Engineer: The target is a phosphogluconate dehydrogenase C-terminal domain-containing protein: MTNIALLGAGGKMGVRLSKNLKPSRFTVSHVEISDEGRQRLREEVGVETVDQVAALANANVVILAVPDRLIGKISHAIIDHLKPGAAIIVLDAAAPYAGEMPERADVTYFCTHPCHPALFDFTPDVDAQKDFFGGISGPQGIVCALIQGPEEHYQLCEEIARTIYAPVTRAYRCSLESIAILEPALSETVGATLALALRDATDRAVSMGVPADAARDFMLGHLKIELGIAFEAFPEGKFSDGALHAIRQARPLIFRDDWLDRIFSLAAVKQSVRDICNPQ

The starting binder is: MTEKERRIEEYRRKIEKAIRDGDSMSFEEFLEIFQFLVENGEEELAEILADTYYENSRRRKRK

Modelled complex:
């Protein structure tokens, strides 16, 4: 019998994880103190909270459903209350990659993160299409890393990760460093920045007299095609020679020549995770 | 001042006292305050609480 303590169970993330864990083979202790969090768990999941100290002391696995900046801090505060051979699952790479986890050699550290449902995996299920974050009906990949601990704990923690993010099509085992490269560097530093740049360009077109709804539809429709071509989602999708010429001319206007080197150097990635842990 | 704001201020004073006195609150009380602060968006205060609890607990164990 595997006992899971879910810390932060009554928060937004915690409620989603609780829903997926409820029908599983795992015995879950939902750790939440606030009246509001207990009410959410009762109303949305149908579970009651338990004595927190006993839950942590009896847990084989602790899942930290807390804000990223607090993962290292709460880990240090609880580490001496965990039984020998326990595991901690963190849902973000920043704290462990920044070296902010406590030292305790007999405790497993495991990191996992969803890829979220794919943009181009076209399911006929409309509800799955609407599950943007995954964990309800939208199939998704997940990434997993064993930071420290025995190999049999990898298999257990991957099973838990597949459960909390279900439905899962594939789990990708990788290094903690790989997960830190994926988030924040790839998904946030690049992905979110470019998404906002596209919004800025759209707003500029509107300021020049383009009707706002037309500009939005034009940009989003073209972006779908352009991403489909760039990531080879369509077998015959190609940029025209004119589009390729326009891209070549525009690249130095939009990007520094060395922008990838600057963003993806390991020093830059390490700084990004430190900033997450110590936001100002 | 709302009831949430009053409780946050009460907890702030408890944290300040723990810093001054070096006495650790119980683990149960720590978890209660920590989760309340996080759920109410007081992440900076929750960080100070966790640091204070950890440092005070370490000092007591060395004795």
């Amino acid at each position: 019998m595997t006992n899971i303590a879910l810390l932060g169970a009554g928060g937004k993330m915690g409620v989603r994880l609780s829903k997926n864990l409820k029908p599983s083979r795992f015995t879950v202790s939902h750790v939440e103190i606030s009246d509001e969090g207990r009410q959410r768990l009762r109303e949305e999941v149908g579970v009651e909270t338990v004595d927190q100290v006993a839950a942590l002391a009896n847990a084989n696995v602790v899942i930290l459903a807390v804000p990223d900046r607090l993962i290292g801090k709460i880990s240090h505060a609880i580490i001496d209350h965990l039984k020998p051979g326990a595991a901690i699952i963190v849902l973000d790479a920043a704290a462990p990659y920044a070296g902010e986890m406590p030292e305790r050699a007999d405790v497993t550290y495991f990191c996992t993160h969803p890829c979220h449902p794919a943009l181009f995996d076209f399911t006929p299920d409309v509800d799955a299409q609407k599950d943007f974050f995954g964990g309800i009906s939208g199939p998704q990949g997940i990434v997993c890393a064993l930071i420290q601990g025995p190999e049999e704990h990898y298999q257990l923690c991957e099973e838990i990760a597949r459960t909390i993010y279900a439905p899962v099509t594939r789990a990708y085992r990788c290094s903690l460093e790989s997960i830190a490269i994926l988030e924040p560097a790839l998904s946030e530093t690049v992905g979110a920045t470019l998404a906002l740049a596209l919004r800025d360009a759209t707003d500029r077109a509107v300021s020049m007299g383009v009707p706002a709804d037309a500009a939005r539809d034009f940009m989003l429709g073209h972006l779908k095609i352009e991403l489909g071509i760039a990531f080879e989602a369509f077998p015959e999708g190609k940029f025209s020679d004119g589009a390729l010429h326009a891209i070549r001319q525009a690249r130095p206007l939009i990007f520094r020549d060395d922008w990838l080197d600057r963003i993806f150097s390991l020093a830059a990635v390490k700084q990004s995770v430190r900033d997450i842990c110590n936001p100002q | 001042m709302t009831e949430k704001e009053r409780r946050i201020e009460e907890y702030r004073r408890k944290i300040e006292k723990a810093i001054r006195d070096g006495d650790s609150m119980s683990f149960e009380e720590f978890l209660e305050i920590f989760q309340f602060l996080v759920e109410n968006g007081e992440e900076e205060l929750a960080e100070i609480l966790a640091d204070t609890y950890y440092e005070n607990s370490r000092r007591r164990k060395r004795k």

Analyst: All structures and outcomes here are computed, not measured.

Engineer: Is E43D+E47D+D51E predicted to make a weaker binder?

Analyst: Yes, far weaker, with no reliable placement on the target. The binder's E43 sits against target P67 and R69, while its E47 and D51 form salt bridges with target K73. Charge is conserved, so altered reach may matter.

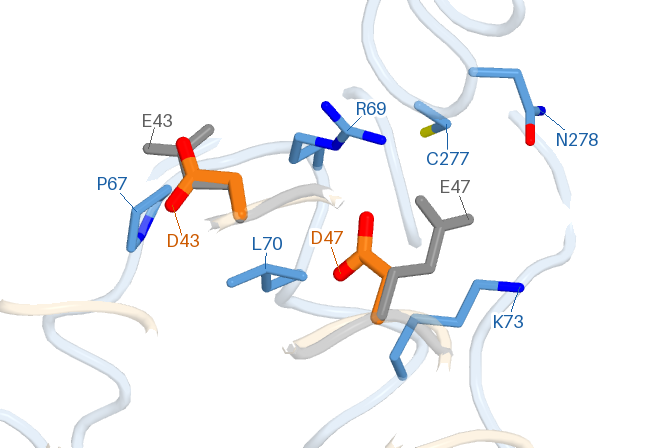
Binder E47D and E43D overlaid on the parent pose near target P67, R69 and K73, with old side chains gray, new ones orange and target residues blue. These views use one predicted model apiece and draw its polar contacts as dashes; the text follows the consensus of the predictions, so the two can differ.

Engineer: Is F30M+E32W+F34Y+E39L likely to harm binding?

Analyst: Yes, likely very harmful, and the pose becomes uncertain. The binder's second helix lays F30 on target I74 and A77, and F34 on target L70 and I74. That hydrophobic patch may prefer phenylalanine, but no mutation is isolated.

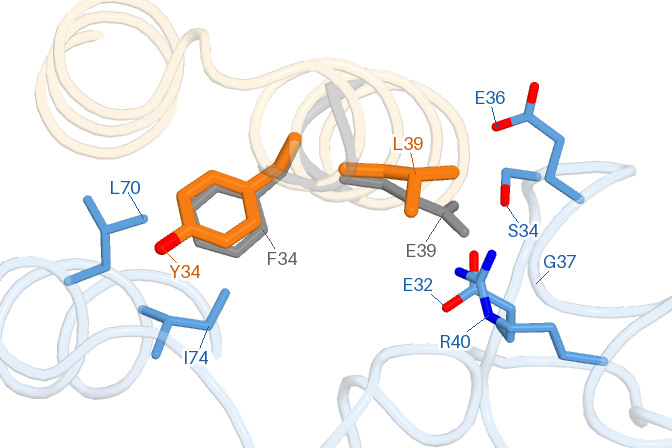
E39L and F34Y overlaid on the parent pose near target E32, R40, L70 and I74.

Engineer: What verdict do the predictions give F27Y+E47K?

Analyst: Strongly unfavourable, without a dependable pose. Binder F27 nestles among target V53, L56, I78 and H81, where a hydroxyl may fit poorly. Binder E47 pairs with target R69 and K73, which would probably repel lysine.

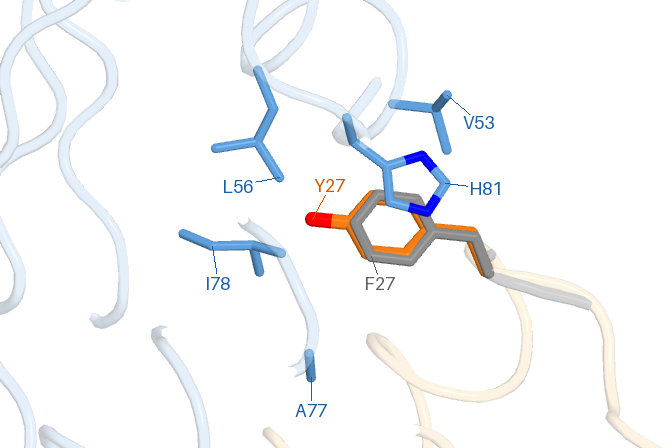
F27Y overlaid on the parent pose near target V53, L56, I78 and H81.

Engineer: Does K4R+A46Q+A50V disrupt the modelled association?

Analyst: Yes, severely, leaving the placement unresolved. Arginine could preserve binder K4's salt bridge with target E36. The binder's A46 and A50 lie against target L70 and K73 respectively, so larger side chains may crowd the interface.

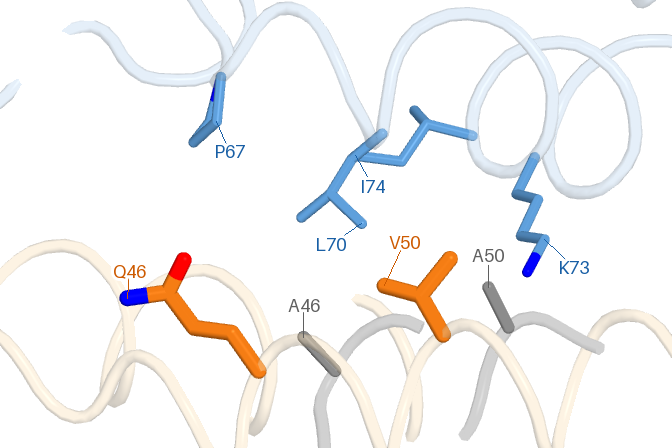
A50V and A46Q near target L70, K73 and I74.

Engineer: Does F30M+V38Y+E39L+K61N weaken predicted binding?

Analyst: Yes, greatly, and no trustworthy pose emerges. Binder V38 rests on target P67, where tyrosine may be too bulky. The mutant also gives up binder F30's ring and binder K61's salt bridge with target D80.

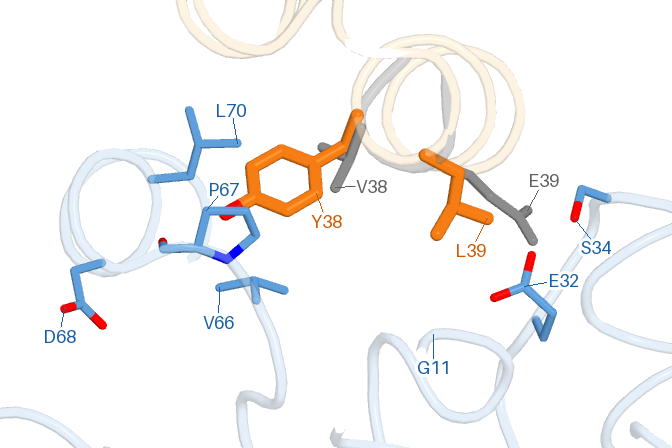
E39L and V38Y overlaid on the parent pose near target E32, S34 and P67.

Engineer: Should E44S+Y53H+Y54W make a weaker binder?

Analyst: Yes, far weaker in prediction, with its position unsettled. Binder Y53 covers target A77 and hydrogen-bonds to target H81, a span histidine may not manage. Binder Y54 leans on target H76, so its enlargement could also matter.

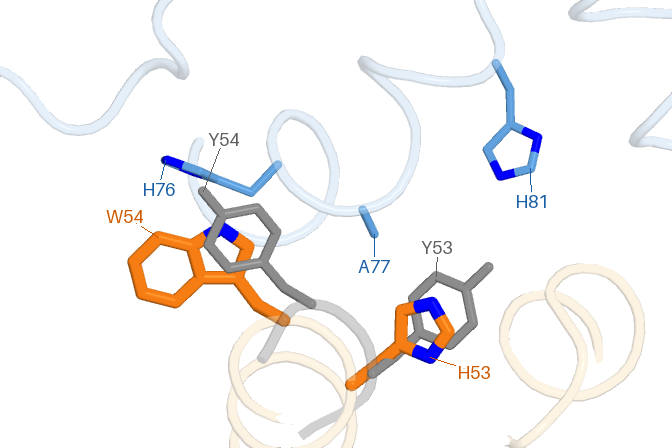
Y53H and Y54W near target H76, A77 and H81.

Engineer: Is F27S+L31D+E43K likely to be harmful?

Analyst: Yes, predicted binding drops sharply and the pose is unreliable. Serine strips hydrophobic surface from binder position 27, aspartate puts charge where binder L31 meets target Q52, and lysine brings positive charge toward target R69. Any could contribute.

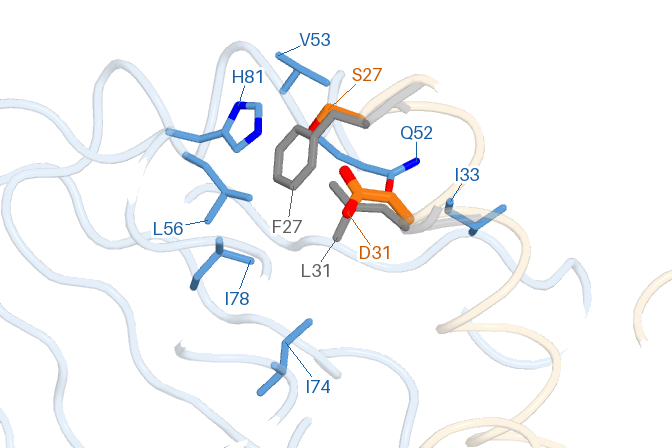
F27S and L31D overlaid on the parent pose near target Q52, V53, L56 and I78.

Engineer: What is the computed verdict on F34I+E44W+Y53N?

Analyst: Very unfavourable, with no convincing placement. Binder E44 only grazes target R69. The likelier costs are losing the binder's F34 ring over target L70 and I74, and its Y53 ring over target A77.

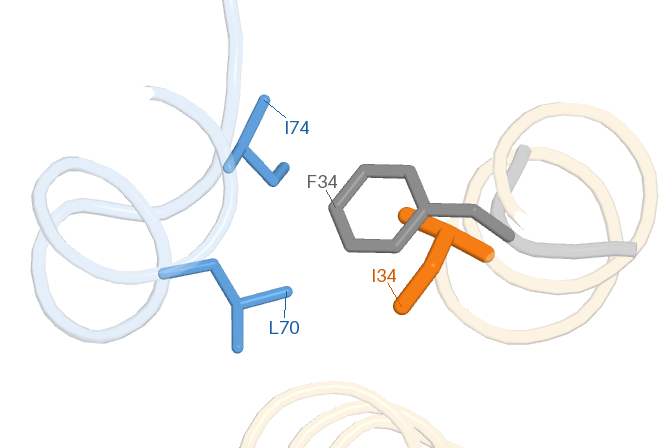
F34I near target L70 and I74.

Engineer: Is K4F+L31S+E44G expected to disrupt association?

Analyst: Yes, heavily, and the model cannot place it securely. Phenylalanine cannot replace binder K4's salt bridge with target E36, serine offers target Q52 less surface than leucine, and glycine may loosen the binder's third helix.

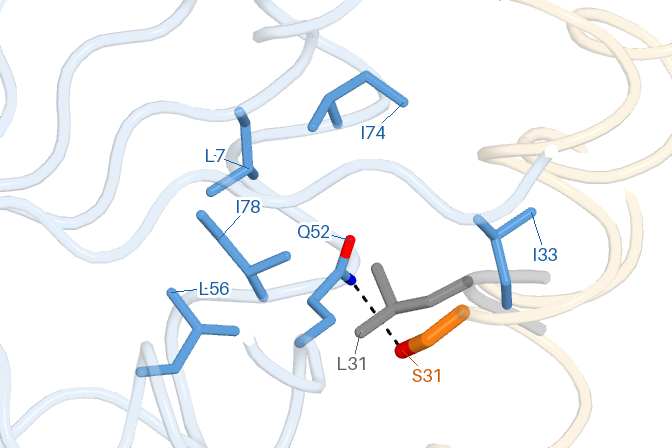
L31S near target L7, I33, Q52 and L56.

Engineer: Does F27Y+E28M+Y54K weaken binding in the model?

Analyst: Yes, drastically, with the pose in doubt. Removing binder E28 should ease repulsion from target D51. Any benefit may be outweighed by tyrosine at binder position 27 or by losing the ring against target H76.

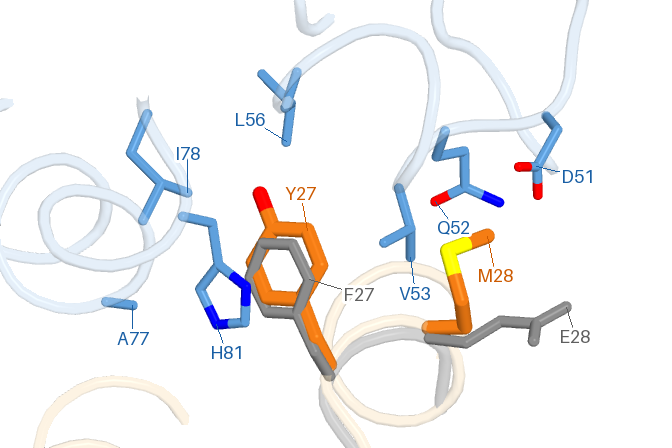
F27Y and E28M overlaid on the parent pose near target D51, V53 and H81.

Engineer: Would L31I+A46F make a weaker binder?

Analyst: Yes, a much weaker one is predicted, without a settled pose. Isoleucine changes the shape facing target Q52, and phenylalanine may not fit where binder A46 meets target L70. The starting design remains the parent sequence.

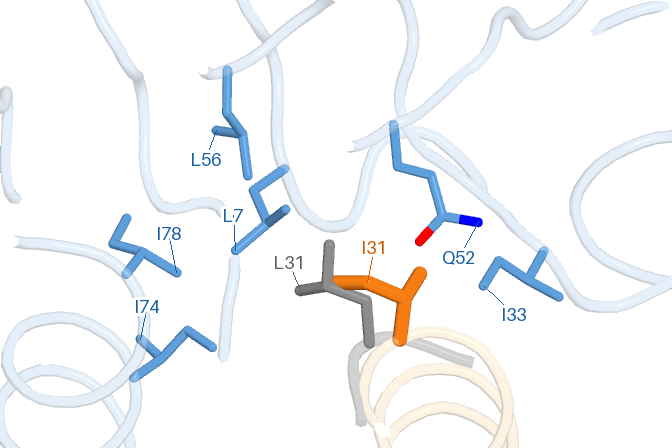
L31I overlaid on the parent pose near target L7, Q52 and L56.

Engineer: Is F27L+E43Y likely to hurt binding?

Analyst: No, likely beneficial, and it becomes the parent sequence. Binder L27 keeps target V53 and H81 but loses L56 and I78. Binder Y43 retains target P67 and R69, perhaps covering them better with its ring. Elsewhere, binder Q35 gains a hydrogen bond to target I33's backbone, while binder E39 loses one to target S34. Neither mutation earns credit alone.

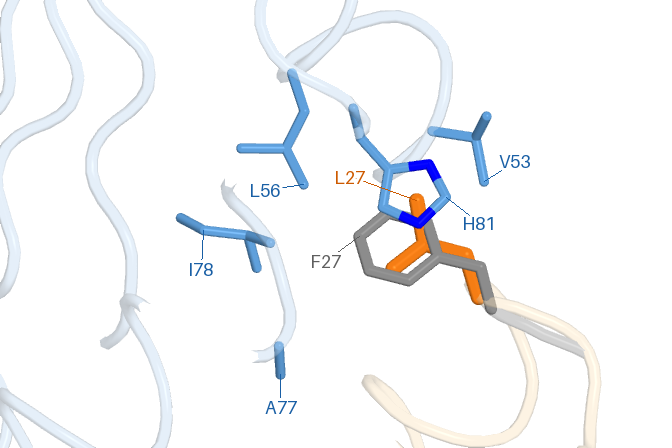
F27L near target V53, L56, I78 and H81.

Engineer: What verdict would you give Q35M+F36Y+E44D+R60A?

Analyst: Favourable; predicted binding rises, and this is the new parent sequence. Binder M35 trades glutamine's hydrogen bond and contact with target V31 for hydrophobic packing against target L7 and I33. Binder D44 forms a salt bridge with target R69, and binder Y43 now reaches target L70. These plausibly help, whereas binder Y36 only brushes target S34 and binder A60 makes no lasting contact.

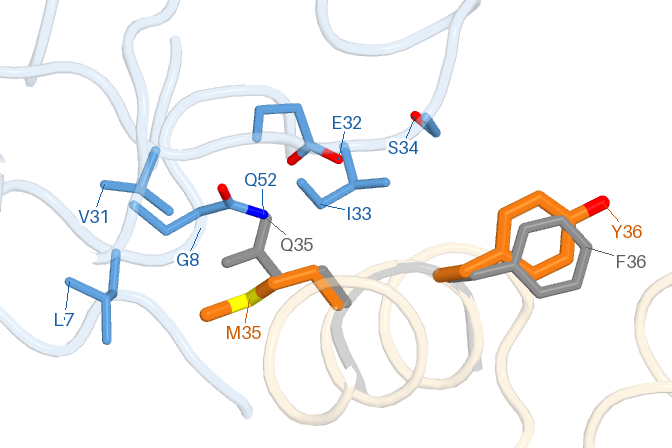
Q35M and F36Y near target L7, V31, I33 and S34.

Engineer: Does D23E+S24V+M35N+D51E disrupt predicted association?

Analyst: Yes, plainly, so the parent sequence stays. Binder N35 loses target L7 and only skims I33 and Q52, suggesting that this site prefers a longer, nonpolar side chain. Binder E51 loses the salt bridge with target K73, and binder Y43 slips off target L70. Both loop mutations lack steady target contacts.

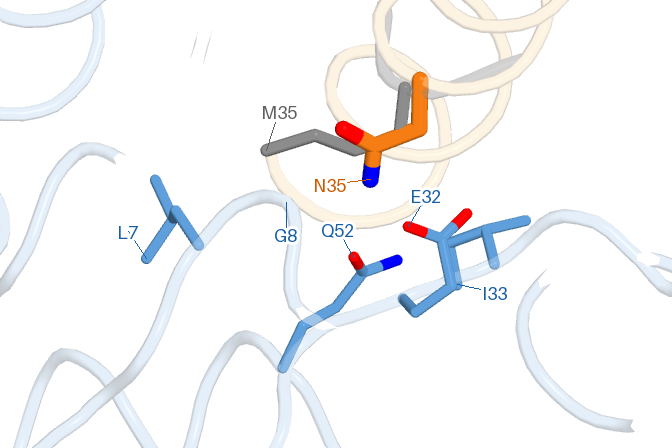
M35N near target L7, I33 and Q52.

Engineer: Does E39A+L49S+D51E weaken computed binding?

Analyst: No, it strengthens it, and all three mutations carry forward. Binder E39 pairs with target R40 but sits close to the target's acidic E32 and E36, so alanine may relieve more repulsion than it sacrifices in attraction. Binder S49 has no steady target contact. Binder E51 hardly reaches target K73, so D51E can evidently be tolerated in this combination.

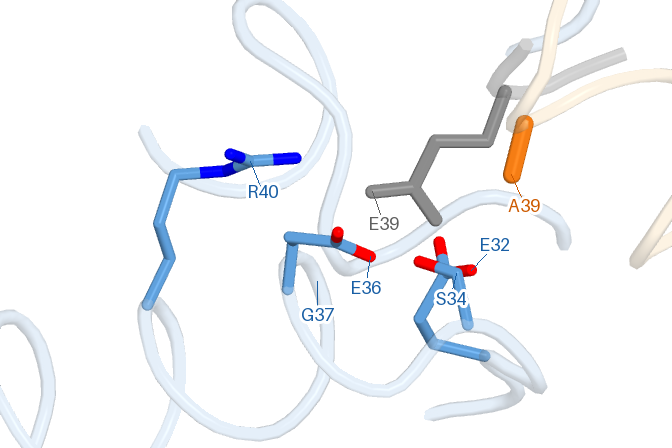
E39A near target E32, S34, E36 and R40.

Engineer: Is I15T+D23E+E28K expected to make a weaker binder?

Analyst: No, a stronger one in prediction, and it becomes the parent sequence. Binder K28 turns repulsion from target D51 into a salt bridge, adds a hydrogen bond to target Q52 involving the backbone, and keeps target V53. Charge reversal is the likeliest explanation, though not isolated; binder T15 and E23 stay clear of the target.

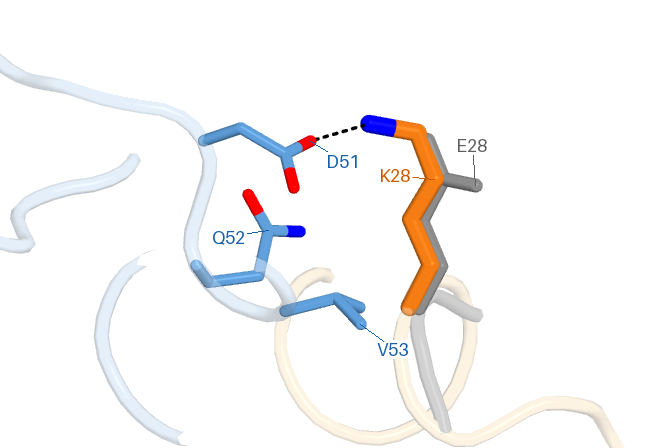
E28K near target D51, Q52 and V53.

Engineer: Is I19T+L31F+S49H+R58Q likely to be harmful?

Analyst: Yes, likely very harmful, so it is dropped. Binder F31 keeps target Q52 and adds L7, L56 and I78, while binder Q58 hydrogen-bonds to target D80. However, the binder's K28, M35 and Y36 lose target V53, L7 and I33 respectively. The ring may displace its neighbours, or I19T may disturb the binder's fold; contacts alone do not settle it.

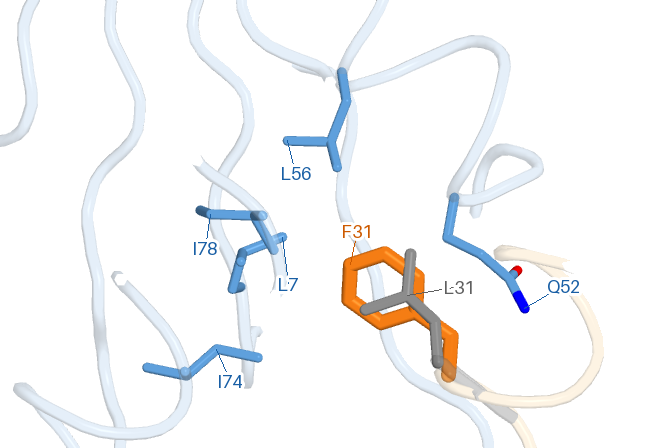
L31F near target L7, Q52, L56 and I78.

Engineer: Which design is best overall?

Analyst: The one carrying I15T+D23E+F27L+E28K+Q35M+F36Y+E39A+E43Y+E44D+L49S+D51E+R60A. It is predicted to bind far better than the start, with a confident interface in which binder E51 does form a salt bridge with target K73. Its sequence is: MTEKERRIEEYRRKTEKAIRDGESMSLKEFLEIFMYLVANGEYDLAEISAETYYENSRRAKRK

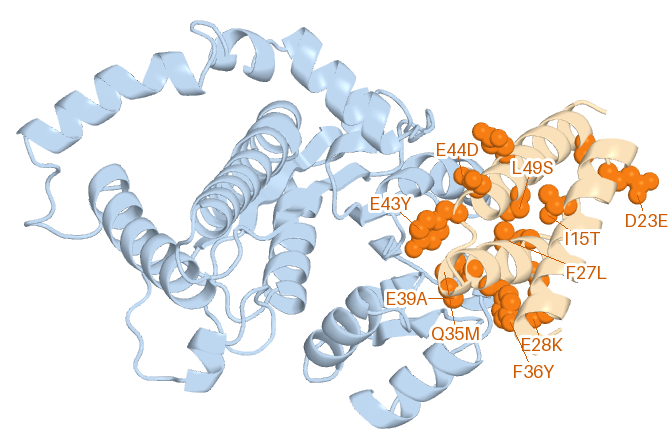
The final complex, with the target pale blue, the binder pale orange and side chains that differ from the start as orange spheres.

Engineer: What does this target want from a binder?

Analyst: The predictions favour a largely hydrophobic second helix: binder L27 against target V53 and H81, L31 against Q52, F30 and F34 over L70, I74 and A77, M35 against L7 and I33, and V38 on P67. On the third helix they favour tyrosines at 43, 53 and 54, with alanines at 46 and 50.

They also favour complementary charges: binder acids at 44, 47 and 51 facing target R69 and K73, and binder lysines at 4, 28 and 61 facing target E36, D51 and D80 respectively.

They argue against binder acids at 28 and 39, lysine at 43 or 47, polar residues at 27 and 35, extra bulk at 38, 46 and 50, and replacing L31. Every mutant combines several mutations, so each preference is an inference.